Biochemist: The target is a PAS domain-containing protein from Denitrovibrio, possibly just one domain of it, and the binder is a nanobody.

Target: MDDVCGAMVQMDLDGRIISWNQSAENILGFKEEEVLGINGVQNIFVNNVGDEDMLDVAKTGEVYYSFESYVRNSNGEMQPVALVTSPISDEEGTVTGVTILISNILLI

Starting nanobody: QVQLQESGGGLVQAGGSLRLSCAASGSITSFDLMGWYRQAPGKEREFVATILNEGIIFYADSVKGRFTISRDNAKNTVYLQMNSLKPEDTAVYYCAVLRRGIVNSVSSVNYWGQGTQVTVSS

Predicted starting complex, target first:
Amino acid sequence: MDDVCGAMVQMDLDGRIISWNQSAENILGFKEEEVLGINGVQNIFVNNVGDEDMLDVAKTGEVYYSFESYVRNSNGEMQPVALVTSPISDEEGTVTGVTILISNILLI
Amino acid sequence: QVQLQESGGGLVQAGGSLRLSCAASGSITSFDLMGWYRQAPGKEREFVATILNEGIIFYADSVKGRFTISRDNAKNTVYLQMNSLKPEDTAVYYCAVLRRGIVNSVSSVNYWGQGTQVTVSS
Repeated sequence: MDDVCGAMVQMDLDGRIISWNQSAENILGFKEEEVLGINGVQNIFVNNVGDEDMLDVAKTGEVYYSFESYVRNSNGEMQPVALVTSPISDEEGTVTGVTILISNILLI
Repeated sequence: QVQLQESGGGLVQAGGSLRLSCAASGSITSFDLMGWYRQAPGKEREFVATILNEGIIFYADSVKGRFTISRDNAKNTVYLQMNSLKPEDTAVYYCAVLRRGIVNSVSSVNYWGQGTQVTVSS
């Protein structure tokens, strides 16, 4: 069963959303056209207490995992998710952005 | 509280294979990264491999192409298939669970197993 449904978001190093797949829409409720170009760190991936800054970690080339981070969904609610953040690098190995894999945590 | 029990270690000739298993019990979930680290005599413990699921797997460069990690969530068990073993792979192999942090970092590990010895003879 794919509770980890392959939700994927990409952002540049300024935190602007450059990619938002169908699974991300299903989990968080935003359509891609609503979020492309918007700053994801300021609007969606906000204030994860106890987590390191995802862009800062990506800039070092490291992959970060967080069980039970809170992200803002299209209803304005803070929603618990699991996140994997991975750097996006160009051919020279320079980090240019971050990929975020998102899993919904089904809590009742 | 998570308990980890490794098995499958032993003595093997260079070029040989071993399969390690780690069964987890207690408060483990499918959202816990499970993986393997190793510590050779006189060296610091180092990352080997970690897995969340089939789409999210990380390996140390030194083992890529030779080692394969896999996971059975129904049994809460992680496996490490080690092929083409070298004397340099000789170490105690530790199962590990990580819930938050840099995925290849020793300091981010939340729970450790007791370890299983792998010895690769020339």

Where does the nanobody sit?

Structural biologist: Along the target strand around Val63 and Tyr65, near hydrophobic Val84 and loops carrying Phe67 and the acidic Asp51, Glu52 and Glu62. Numbering is sequential along each chain, with no antibody scheme. All structures and binding effects here are computed rather than measured.

Biochemist: The first mutant combines Gly55Glu in CDR2 with Ile102Arg in CDR3. What happens?

Structural biologist: Predicted binding is stronger, and this becomes the baseline. Ile102 only rested against target Glu62, whereas Arg102 forms salt bridges with target Glu52 and Glu62 and touches Val57. Glu55 reaches target Cys5, where glycine had no steady contact. Charge pairing is a plausible reason, but neither edit is isolated.

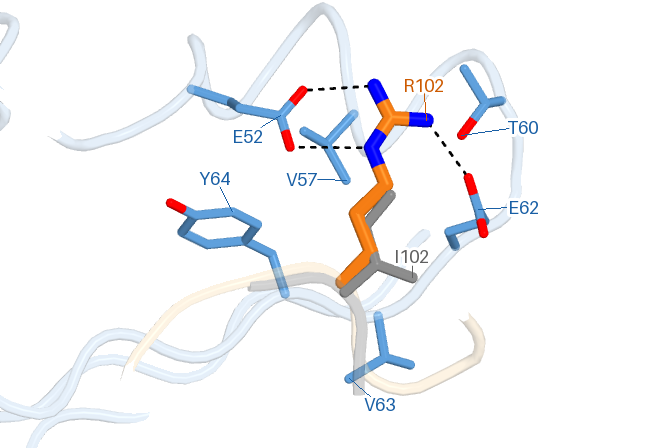
Ile102Arg is shown near target Glu52, Val57 and Glu62, with the old side chain gray, the new one orange and target residues blue. Only one of the repeated predictions is pictured each time, with dashes for its possible hydrogen bonds; the text counts only contacts that most of the models share.

Biochemist: What about Glu55Lys with Gly101Tyr in CDR3?

Structural biologist: The pair is predicted to be very harmful. In the baseline, Glu55 touches target Cys5, and Gly101 makes a backbone hydrogen bond with target Tyr65. The mutant cannot be placed reliably, so there are no new contacts to compare.

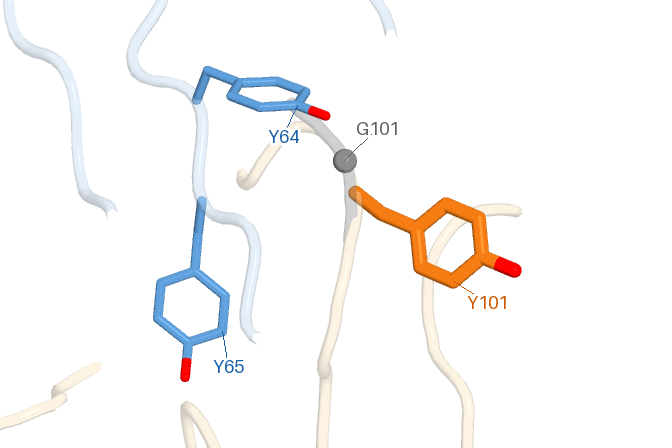
Gly101Tyr is shown beside target Tyr64 and Tyr65.

Biochemist: And Ile56Asn in CDR2?

Structural biologist: Predicted binding is weaker. Isoleucine lies against target Val84 and Leu101, while asparagine keeps only Val84. A polar amide probably suits this hydrophobic patch less well.

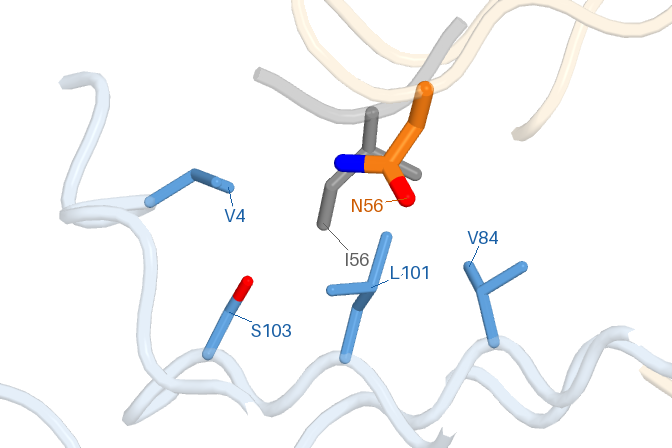
Ile56Asn appears with target Val84 and Leu101.

Biochemist: How does Phe58Ser in CDR2 fare with Arg102Leu?

Structural biologist: That mutant is predicted to impair binding greatly. Phe58 covers target Val63, Val84 and Ser86, but serine only grazes the valines. Leu102 stays in contact but cannot form arginine's salt bridges, and binder Arg100 loses its bridge to target Asp51. Lost hydrophobic cover and lost charge pairing may both contribute.

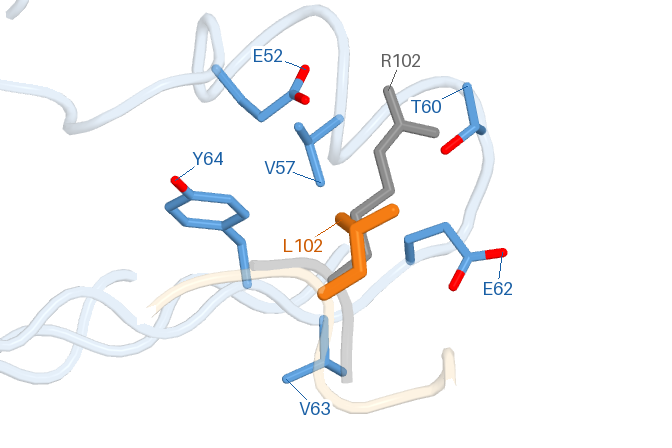
Arg102Leu is drawn with target Glu52, Val57, Glu62 and Tyr64.

Biochemist: What does Asn104Ser in CDR3 do?

Structural biologist: It is predicted to be helpful and joins the baseline. Asparagine hardly engages target Glu62 and Val63, whereas serine hydrogen-bonds to Glu62. Its short side chain seems to place a hydroxyl well for that carboxylate.

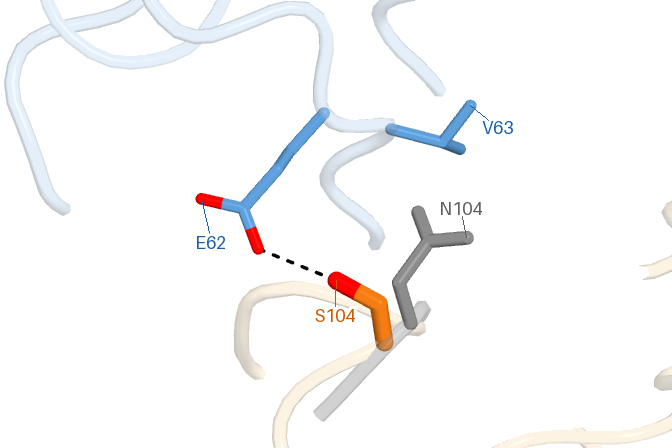
Asn104Ser is shown with target Glu62 and Val63.

Biochemist: And Phe58Val together with Arg100Leu in CDR3?

Structural biologist: Predicted binding is much weaker. Arg100 has a salt bridge to target Asp51 and hydrogen bonds to target Ser66 and the Glu68 backbone. Leucine merely touches Ser66. Val58 still meets target Val63 and Val84, so I suspect the lost polar contacts, though the edits are not separated.

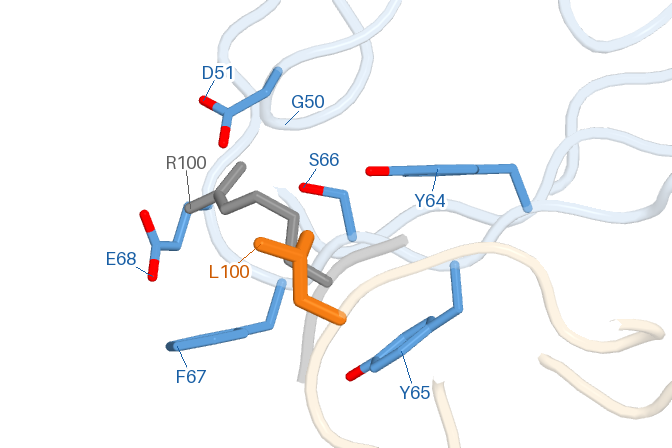
Arg100Leu appears with target Asp51, Ser66 and Glu68.

Biochemist: What about Ile56Leu and Phe58Leu?

Structural biologist: Together they are predicted to impair binding. In this baseline Ile56 contacts only target Val84, and Leu56 adds target Ala82, Leu101 and Ser103. Leu58 keeps both target valines. However, binder Arg99 stops leaning on target Phe67, and Arg100 loses its bond to target Glu68. Extra contact in CDR2 may not repay a disturbed CDR3.

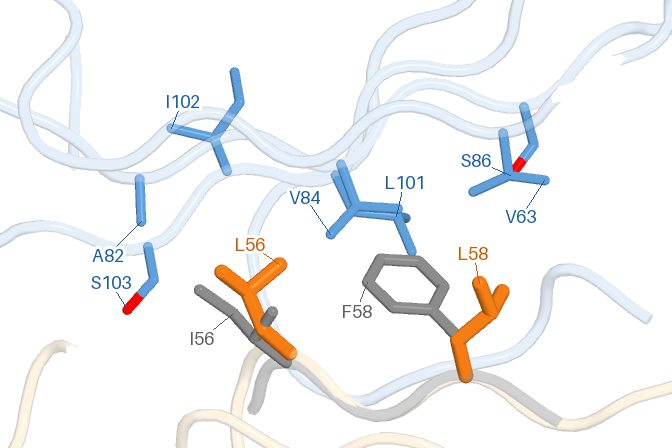
Ile56Leu and Phe58Leu are shown near target Val63, Val84 and Leu101, with the old binder laid onto the new pose.

Biochemist: Suppose Arg100Leu comes with Glu55Arg?

Structural biologist: That is predicted to be very harmful. Position 55 trades target Cys5 for a hydrogen bond to the target's Val4 backbone. Leu100 touches target Tyr64 and Ser66 but again lacks arginine's polar bonds. Both mutants containing Arg100Leu fare badly, which implicates it without isolating it.

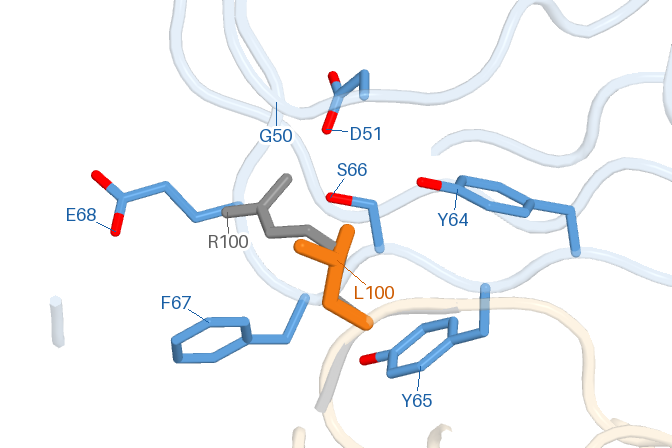
Arg100Leu is drawn with target Asp51, Tyr64, Ser66 and Glu68.

Biochemist: What does Gly101Phe do alone?

Structural biologist: Predicted binding is far weaker, and no reliable complex emerges. Glycine bonds backbone to backbone with target Tyr65, and such a close approach may leave no room for a ring.

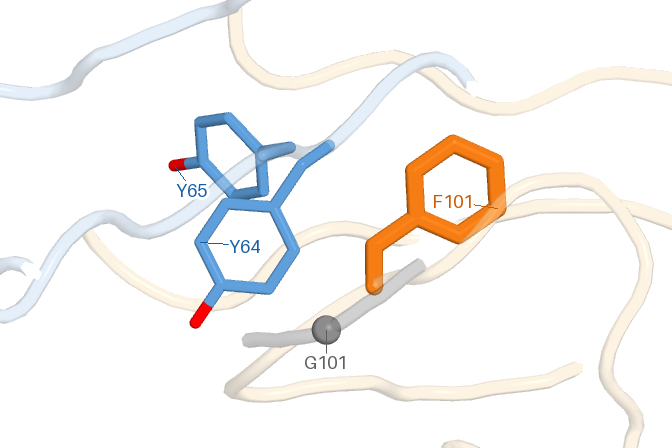
Gly101Phe is shown beside target Tyr64 and Tyr65.

Biochemist: And Arg99Leu, also in CDR3?

Structural biologist: It is predicted to impair binding severely. The backbone hydrogen bond with target Phe67 survives, but the packing against that residue goes. Arginine can lay its long chain and flat, charged tip against aromatic residues, which may be what leucine lacks.

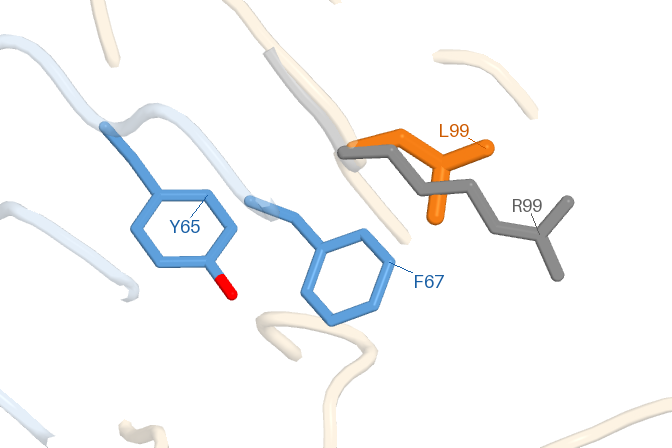
Arg99Leu appears with target Tyr65 and Phe67.

Biochemist: How about Gly101Tyr by itself?

Structural biologist: It is predicted to be very harmful. The arrangement with Gly101 bonded to target Tyr65 gives way to no dependable placement. Tyrosine therefore does this without Glu55Lys, probably through bulk or a backbone shape that favors glycine.

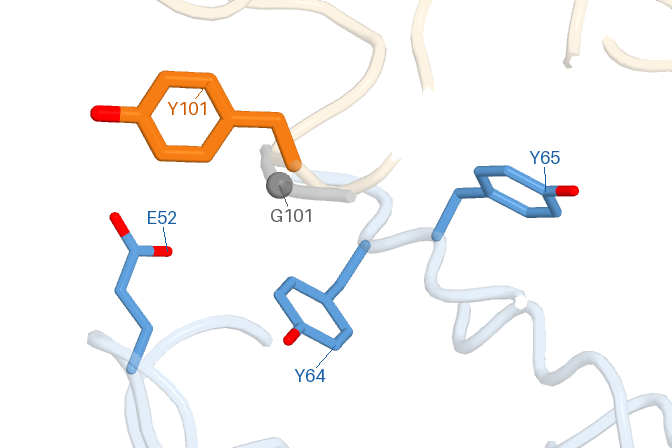
Gly101Tyr is drawn with target Glu52, Tyr64 and Tyr65.

Biochemist: What happens with Phe31Arg in CDR1?

Structural biologist: It is predicted to improve binding and enters the baseline. Both residues make a backbone hydrogen bond to target Tyr65. Arginine gives up target Ala82 and Ile108, but touches Ile105 and hydrogen-bonds to the target's Phe67 backbone. That added bond, impossible for a phenyl ring, may explain the gain.

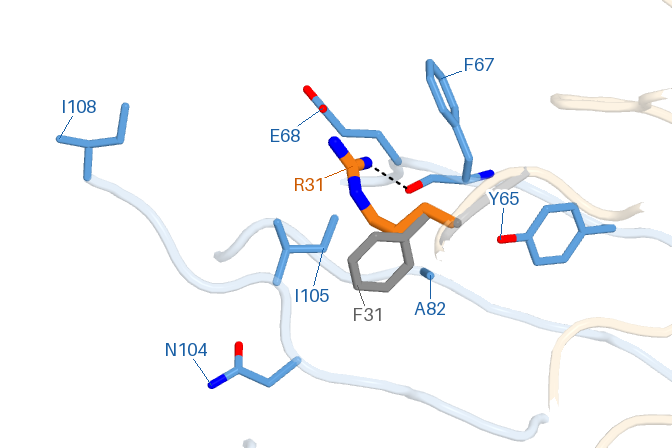
Phe31Arg is shown among target Tyr65, Phe67, Ala82, Ile105 and Ile108.

Biochemist: And Leu33Arg in CDR1 with Leu52Phe in CDR2?

Structural biologist: Predicted binding is much weaker, with no trustworthy pose. Both leucines sit against target Tyr65 in the baseline. Added charge, added bulk or both could spoil that fit.

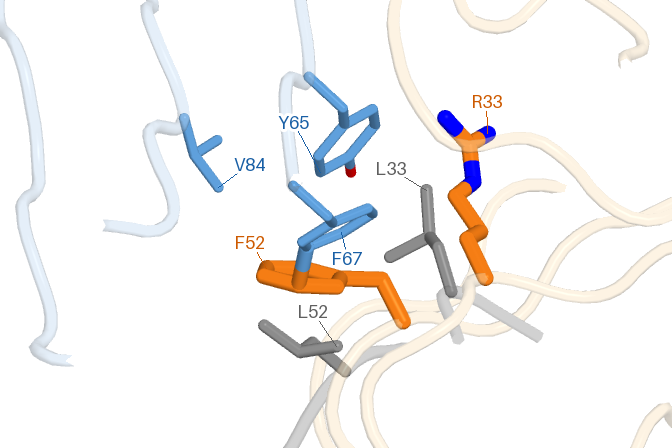
Leu33Arg and Leu52Phe appear with target Tyr65, Phe67 and Val84.

Biochemist: What about Arg99Gly?

Structural biologist: That edit is predicted to be very harmful. Glycine retains the backbone bond with target Phe67 but has no side chain to lay against it. Binder Leu52 also loses contact with target Tyr65.

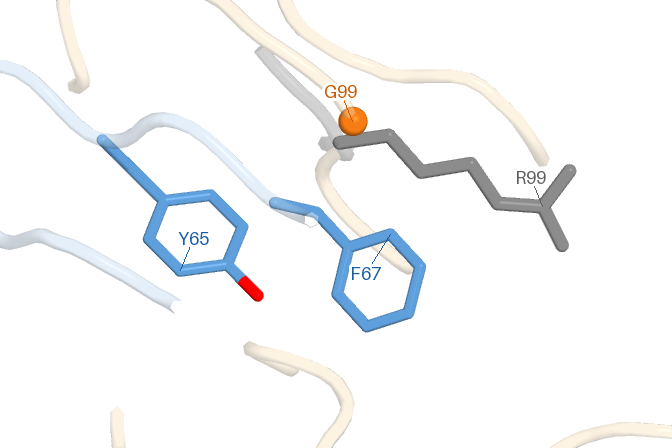
Arg99Gly is shown with target Tyr65 and Phe67.

Biochemist: And Arg99Phe?

Structural biologist: Again, predicted binding is far weaker. The backbone bond persists, but the ring does not reproduce arginine's packing with target Phe67. Size alone seems insufficient.

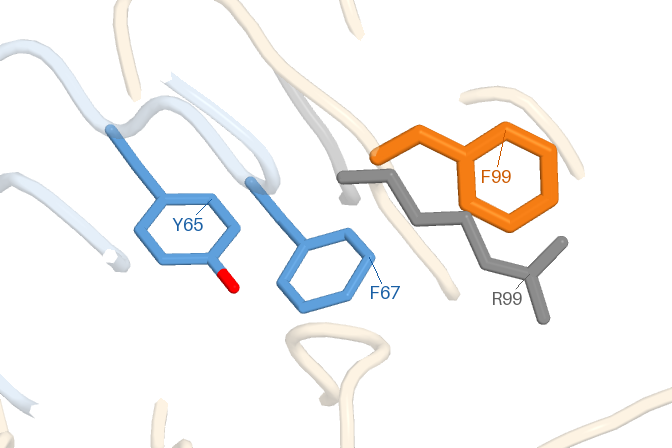
Arg99Phe is drawn beside target Tyr65 and Phe67.

Biochemist: How does Leu33Glu fare?

Structural biologist: It is predicted to impair binding greatly, and the nanobody finds no convincing position. Leucine offers target Tyr65 a nonpolar surface, whereas a carboxylate would probably be costly to bury there.

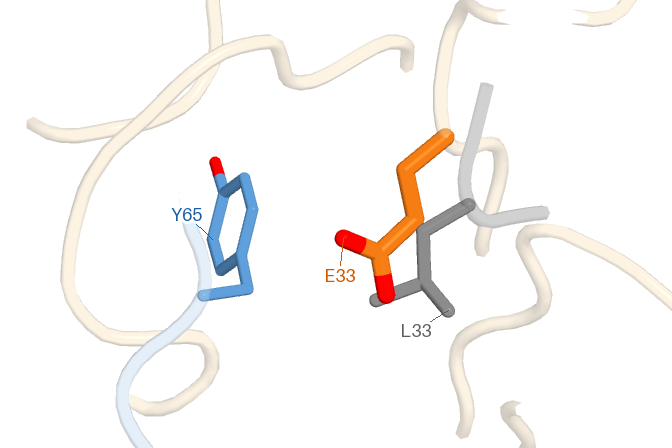
Leu33Glu appears beside target Tyr65.

Biochemist: What does Arg99Leu do now that the baseline has Arg31?

Structural biologist: It is still predicted to be very harmful. Leucine again keeps the backbone bond and loses the packing with target Phe67. Binder Arg31 gains contact with Phe67, but apparently cannot compensate.

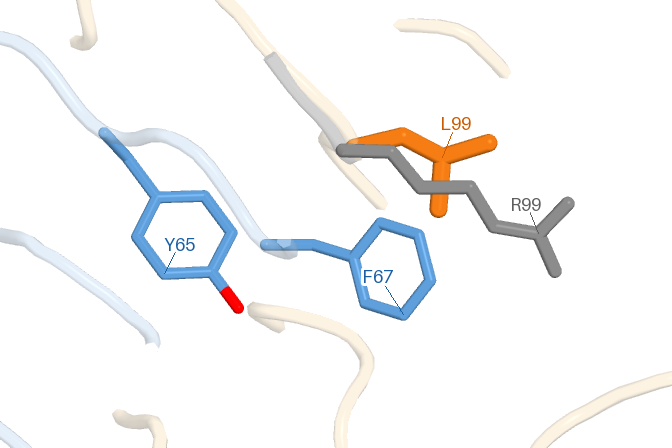
Arg99Leu is shown near target Tyr65 and Phe67.

Biochemist: And Phe58Ala?

Structural biologist: Predicted binding is much weaker. Alanine scarcely reaches target Val63 and Val84, which the ring covered. Binder Leu98 also loses target Tyr65, and Arg99 loses its backbone bond with target Phe67. This single edit suggests that the ring helps seat the wider interface.

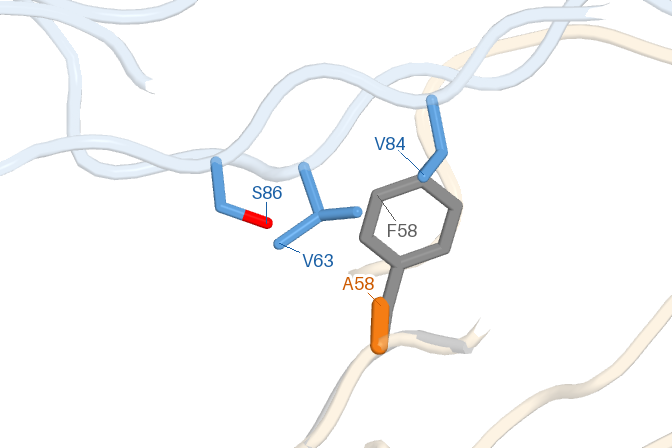
Phe58Ala is shown near target Val63, Val84 and Ser86, with the old binder laid onto the new pose.

Biochemist: Which design comes out best overall?

Structural biologist: The one carrying Phe31Arg, Gly55Glu, Ile102Arg and Asn104Ser. Its predicted binding is far stronger than the starting nanobody's, and its interface is modelled with confidence.

Final nanobody: QVQLQESGGGLVQAGGSLRLSCAASGSITSRDLMGWYRQAPGKEREFVATILNEEIIFYADSVKGRFTISRDNAKNTVYLQMNSLKPEDTAVYYCAVLRRGRVSSVSSVNYWGQGTQVTVSS

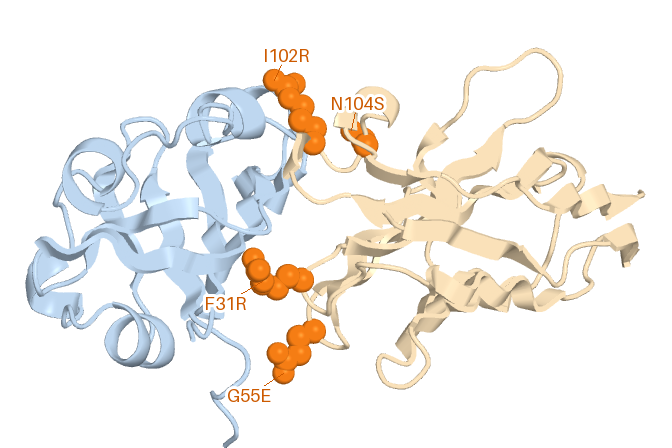
The whole final complex has the target pale blue and the binder pale orange, with side chains that differ from the start as orange spheres.

Biochemist: So what does this target want from a binder?

Structural biologist: The predictions favor a CDR3 running along the target strand, with binder Arg99, Gly101 and Val103 bonding backbone to backbone with target Phe67, Tyr65 and Val63, respectively. Beside it, they favor hydrophobic cover: binder Leu33, Leu52 and Leu98 around target Tyr65, Ile56 on target Val84, and aromatic Phe58 over target Val63 and Val84.

The acidic loops suit positive charges and hydrogen-bond donors: binder Arg100 for target Asp51, Arg102 for target Glu52 and Glu62, and Ser104 for target Glu62. Binder Arg31 adds a bond to the target backbone. Glu55 is carried along, but its own contribution is unresolved.

The predictions argue against aromatic residues at binder position 101, charge at 33, a polar amide at 56 and small side chains at 58. They favor keeping arginine at 99 and, on the less direct evidence of paired edits, at 100 and 102.